The target was an autotransporter-associated beta strand repeat-containing protein from Enterobacterales.

Target sequence: DNTFTGDTTISAGTLVVGNNTTGSVAGNIINNSTLVFNRSDALTYGGVISGSGSLNQAAIGVLTLTGDNTYAGGTTISAGTLQIGNGGTTGSVVGDIVNNSALSFNRSDALTYSGVISGSGSLNQAGNDVLTLTGDNTYAGGTTISAGTLQIGNGGTTGAIAGNIIN

Starting minibinder sequence: ESNRFRFKIGDQEIIIDKDKLEILIPIPKGIKLILKRKSKDEIIIKYKGDEYILKRISKNKLELTKKGDDKTEEIEAE

The two are predicted to dock like this:
Amino acid sequence: DNTFTGDTTISAGTLVVGNNTTGSVAGNIINNSTLVFNRSDALTYGGVISGSGSLNQAAIGVLTLTGDNTYAGGTTISAGTLQIGNGGTTGSVVGDIVNNSALSFNRSDALTYSGVISGSGSLNQAGNDVLTLTGDNTYAGGTTISAGTLQIGNGGTTGAIAGNIIN
Amino acid sequence: ESNRFRFKIGDQEIIIDKDKLEILIPIPKGIKLILKRKSKDEIIIKYKGDEYILKRISKNKLELTKKGDDKTEEIEAE
């Protein structure tokens, strides 16, 4: 059972959090390169991830992020589920998401996400308030609304879901 | 192929995958579309000032009702 206290800094290379069912980071992460979560079970991470680097959810489990994250290098969901928020009023990411599996938003307050969501995966609105998507989204999987409200666009010139294709 | 529901709200086509219950929505830029889960079997859709109720009646059948209009469209899976 490995627990890191204090902040973790990734200056180069790749930090992999998890060895399928173990491994975690307790503090915040300054990610200036590549951060990979590799837990096959559920993991809730509450720290704030900052820096210039990217994040990849890589294993079949559910990664839940409850920090208001600021890392600039984008998010990839390669497998499993990335859940933004856990029923509270925190949890966010900035920048674009390449979603090749499952993306879920679960906030109890309103959230606007302006990045572009692409990839082959699906999106679920699971929170009890309004999720507003303003990016010109191209993800190919479907959209599910388990709770609350999903708003596409704000009435301006952006906000789309490509939707569809084949299944 | 009977895996999809297909219908229109105003000028917007909506396609729902029957087995996964996923909404496949090709939404043009610059519009506002609101989808609110009302219950396990009911979604409220607001589009261009109108409100619609989409209700699942059975595995292969939905009903679409425009609020303020007593007419209900039945939608069978394709």

All structures and binding outcomes here were computed, and none was measured.

## Design 1

I27K, L33K and K36E together were predicted to make the binder less potent than the parent sequence, and no reliable pose emerged. Binder I27 had packed against target I152 and I161, L33 had paired backbones with I152, and K36 had touched target T149. Lysine may have suited that hydrophobic patch poorly, but the mutations were not separated.

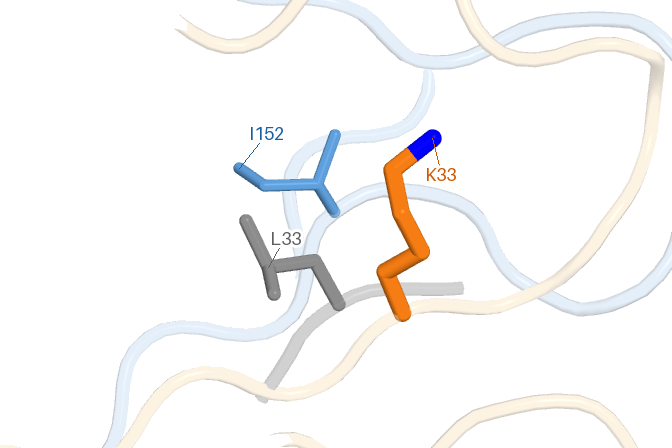
L33K beside target I152, with the old side chain gray, the new one orange and the target blue. The close-ups each come from a single predicted structure, whose polar contacts are dashed; the text goes by what most predictions agree on, which may be fewer bonds.

## Design 2

The L24F, K32H, L33Q variant seemed, in the model, to bind less strongly than the parent sequence. Binder L24 had only grazed the target, K32 had rested on target Q151, and L33 had hydrogen-bonded to the target I152 backbone. The variant could not be placed with confidence, leaving the cause open.

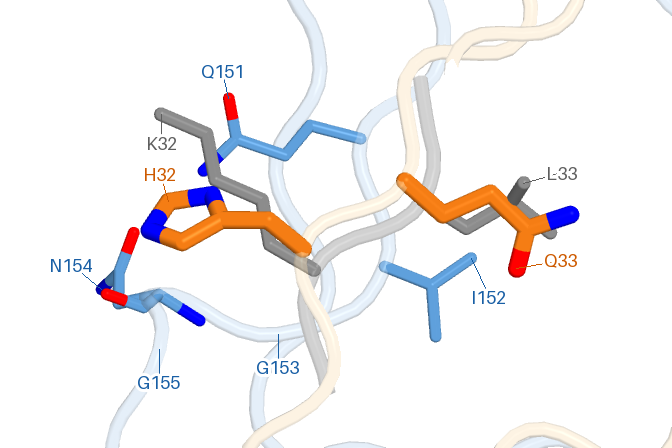
K32H and L33Q laid onto the earlier pose, near target Q151 to G155.

## Design 3

With E22D in place, predicted binding was worse. Binder E22, in strand 3, had packed against target G142 and hydrogen-bonded to its backbone. Aspartate keeps the charge but is one carbon shorter, so it may have lacked the reach, though there was no dependable pose to check.

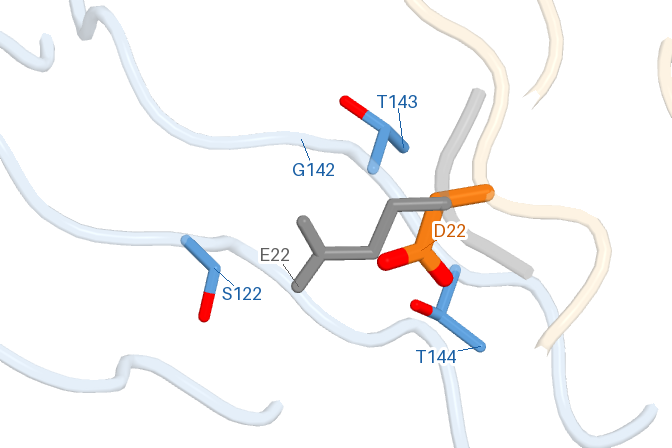
E22D laid onto the earlier pose, near target S122 and G142 to T144.

## Design 4

For L24S, P26F and K32F, the computed verdict was strongly favorable, and this became the parent sequence. All three sat in binder loops. Where K32 had packed only against target Q151, F32 also covered G153, N154 and G155. F26 settled against target A162, which proline had merely brushed, while S24 stayed marginal.

Glycines leave backbone exposed, which plausibly suited a flat ring, although the gain belonged to the whole set. Elsewhere, binder E22, L33 and L35 gained packing on target T144, I152 and L150, respectively, and binder R4 left target I166.

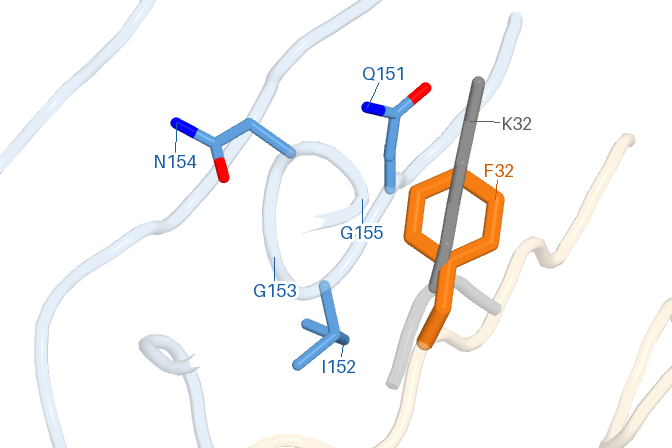
K32F beside target Q151 to G155.

## Design 5

E22W, I25V and R37Q were predicted to render the binder far less potent than the parent sequence, with no trustworthy pose. Binder R37, in strand 4, had hydrogen-bonded to the backbone of target I145 and G148 and lain against S146 and A147. Binder E22 had touched target G142 and T144, while I25 was peripheral. Losing arginine's reach or adding tryptophan's bulk could have been responsible.

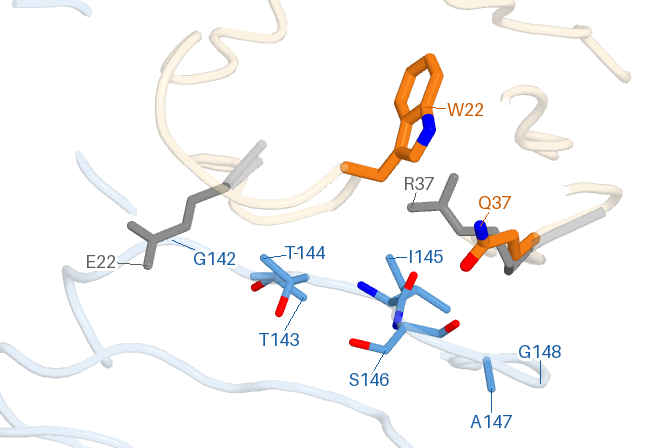
R37Q and E22W laid onto the earlier pose, along target G142 to G148.

## Design 6

The E13I, E22Y, L35F variant appeared in the model to bind more strongly than the parent sequence, and replaced it. Binder Y22 hydrogen-bonded to the target G141 backbone and packed against G141, G142, N164 and I166, suggesting that a ring covered this surface better than glutamate. Binder F35 kept leucine's contact with target I145 and backbone bond to L150, but not its packing on L150. Position 13 made no consistent contact either way.

The pose also shifted, further blurring the credit. Binder K20 gained target S122, G142 and T144, while I23 and I27 lost their backbone bonds to the target and K29 stopped packing on target D136.

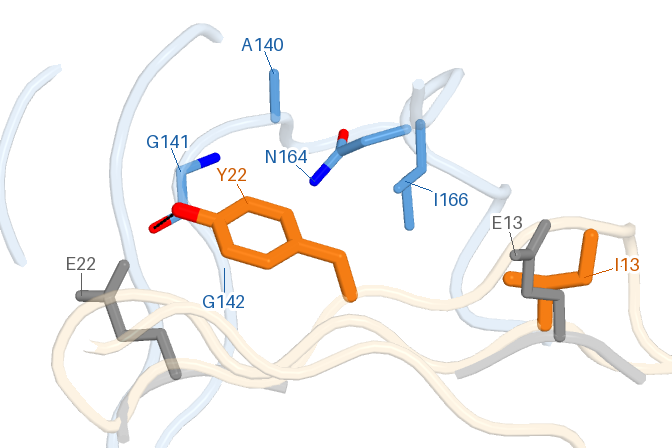
E22Y and E13I, with the old binder laid onto the new pose and target A140 to G142, N164 and I166 drawn.

## Design 7

With F32K alone, the binder was expected to bind worse. Lysine still reached target Q151, N154 and G155 but lost G153, and binder Y22 lost target N164. This reversion isolated a benefit of phenylalanine, probably its broad face against the target loop.

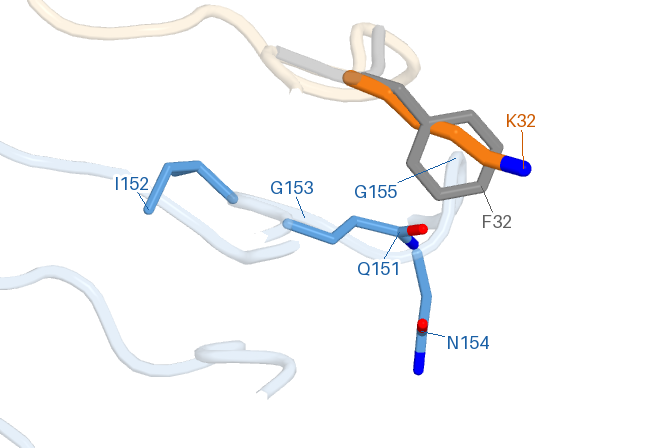
F32K beside target Q151 to G155.

## Design 8

For I23M, K29E and L33A, the predicted verdict was strongly unfavorable. Binder I23 and L33 had packed against target I161 and I152, respectively, and K29 against target T157. Disturbing the hydrophobic contacts was a plausible cause, but no convincing complex was available to show it.

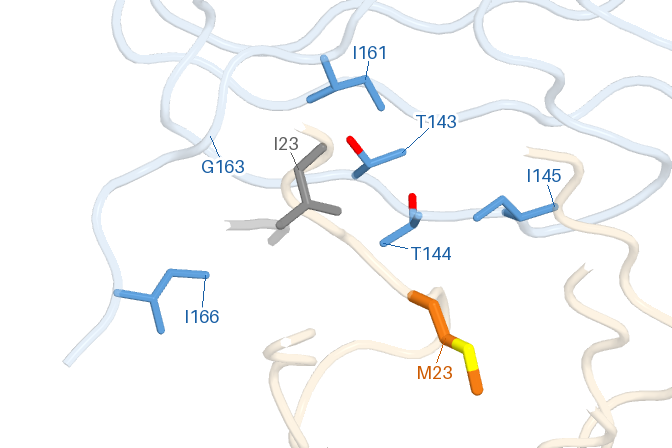
I23M laid onto the earlier pose, near target T143, I145, I161 and I166.

## Design 9

I25K was predicted to make the binder more potent than the parent sequence and was carried forward. Neither residue at this binder loop position held a steady target contact, and binder Y22 lost its packing on target N164. The contacts did not explain the gain.

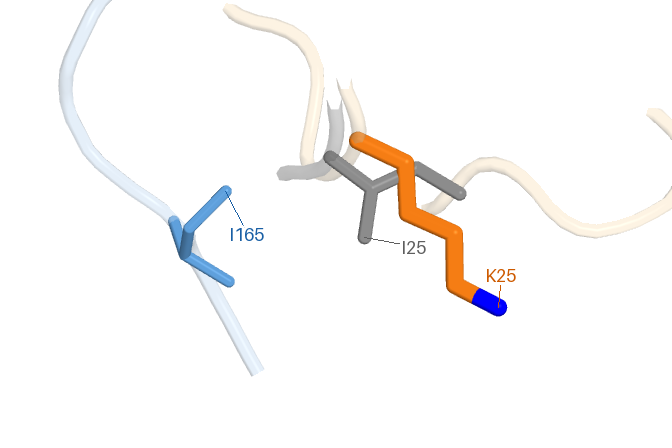
I25K with target I165.

## Design 10

The Y22P, S24L, F32K variant was modelled as binding far less strongly than the parent sequence and had no reliable pose. It removed the binder rings lying on target G141 and G142 and on Q151, G153 and N154, whereas S24 had only skimmed target I165. F32K had already hurt alone, and proline, lacking a backbone NH, may also have distorted strand 3.

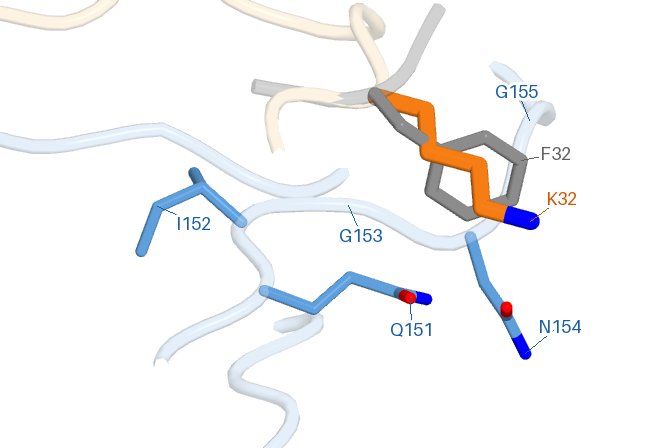
F32K near target Q151 to G155.

## Design 11

With F26L in place, predicted binding was about the same, so the parent sequence stayed. Leucine packed against target A160 as phenylalanine had, and binder F32 picked up target G155. This small contact apparently did not need an aromatic ring.

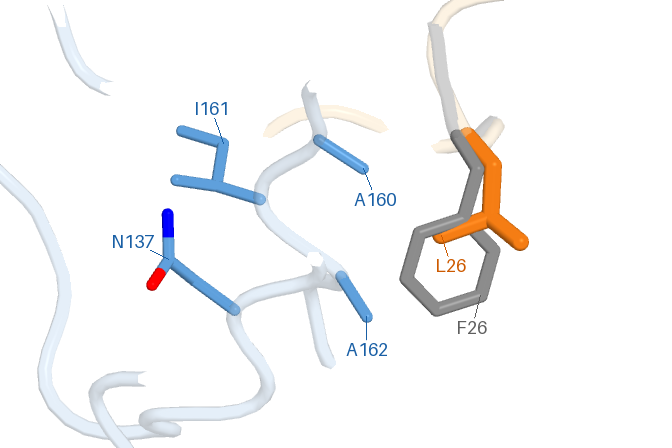
F26L near target N137 and A160 to A162.

## Design 12

For F32Y, the computed verdict was neutral, and F32 was retained. Tyrosine kept the contacts with target Q151, G153 and N154, added G155 and hydrogen-bonded to the N154 backbone, while binder R6 reached target N167. The extra contacts brought no clear benefit, suggesting that the shared ring did most of the work.

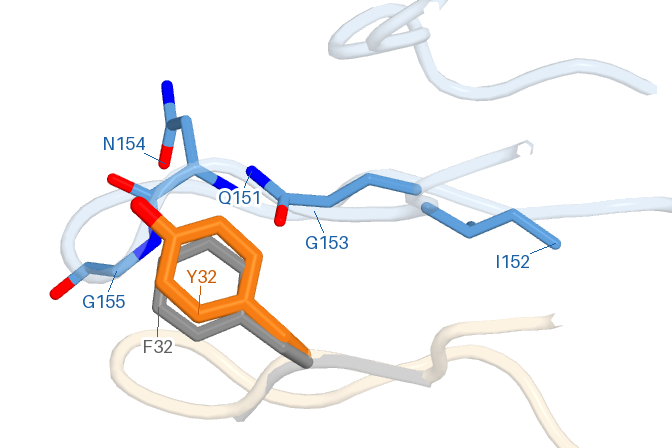
F32Y beside target Q151 to G155.

## Design 13

L21M, K29N and R37A were expected to leave the binder far less potent than the parent sequence, and its placement became uncertain. Binder L21 had paired backbones with target T143, and K29 had touched target G156. Alanine could not reproduce arginine's side-chain bond to the target I145 backbone, one possible cause of the loss.

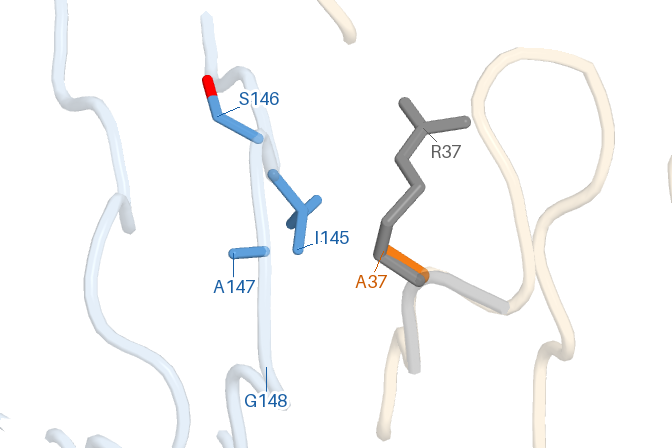
R37A beside target I145 to G148.

## Design 14

The Y22L variant seemed, by prediction, to bind far less strongly than the parent sequence. Tyrosine had lain against target G141 and G142, whereas leucine hardly reached A140 and G142. Together with E22D, this suggested that shorter side chains struggled to span the gap to this glycine loop.

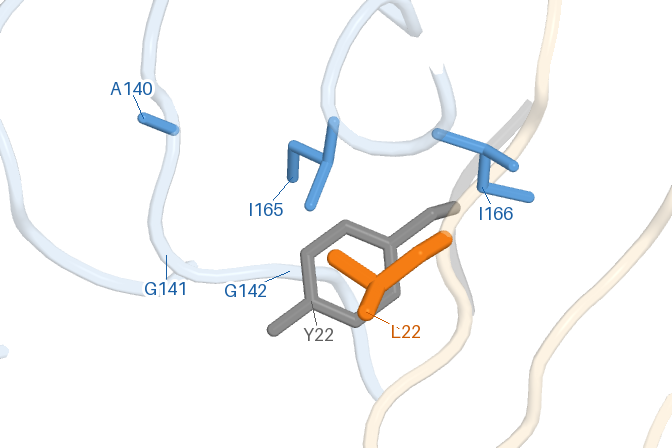
Y22L near target A140 to G142, I165 and I166.

## Design 15

With K20Q, L33N and F35Y in place, modelled binding was much worse, and no credible pose remained. Binder K20 had contacted target S122, G142 and T144, while L33 and F35 had paired backbones with target I152 and L150. F35 had also packed against target I145. Added polarity beside these hydrophobic residues may have been costly, as may the loss of lysine.

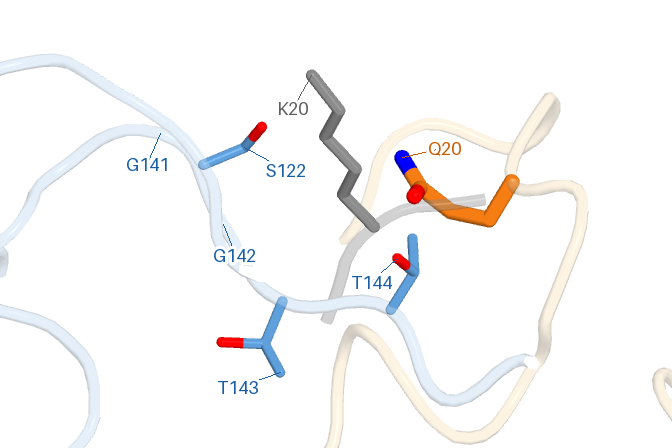
K20Q laid onto the earlier pose, near target S122 and G141 to T144.

## Design 16

For L21F, L33H and R37L, the predicted verdict was strongly unfavorable. These binder positions had made backbone bonds to target T143, I152 and G148, respectively. The new side chains may have upset that pairing, and leucine could not replace arginine's bond to target I145, but the pose was too uncertain to tell.

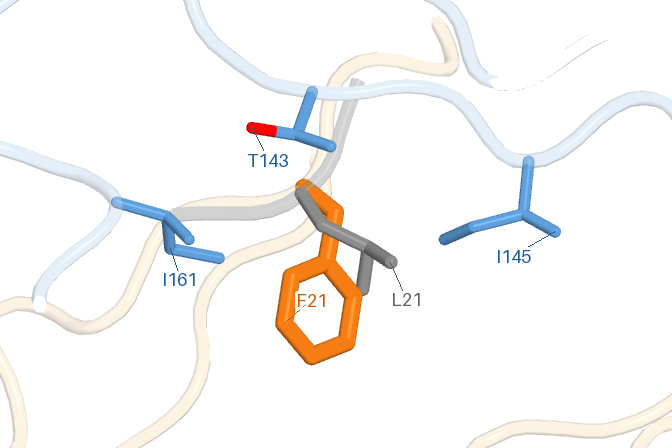
L21F laid onto the earlier pose, near target T143, I145 and I161.

## What the predictions favored

Design 9 was the best overall, with a confidently modelled interface and far better predicted binding than the start. It carried E13I, E22Y, L24S, I25K, P26F, K32F and L35F.

Final sequence: ESNRFRFKIGDQIIIIDKDKLYISKFIPKGIFLIFKRKSKDEIIIKYKGDEYILKRISKNKLELTKKGDDKTEEIEAE

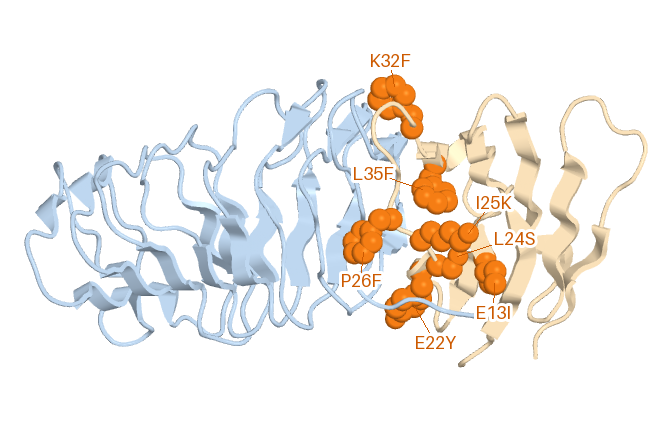
The final complex, with the target pale blue, the binder pale orange and side chains that differ from the start as orange spheres.

The predictions favored backbone pairing from binder L21, L33, F35 and R37 to target T143, I152, L150 and G148, respectively, supported by hydrophobic packing from binder I23, I27 and F35. They also favored flat rings over the target's glycine-rich loops: tyrosine at binder position 22, and phenylalanine or tyrosine at 32. Position 26 accepted leucine or phenylalanine, and lysine beat isoleucine at 25 for no visible reason.

The clearest things to avoid were aspartate or leucine at 22 and lysine at 32. Every design that replaced L33 or R37 was also predicted to bind worse, so keeping both looked prudent, although neither was ever mutated alone.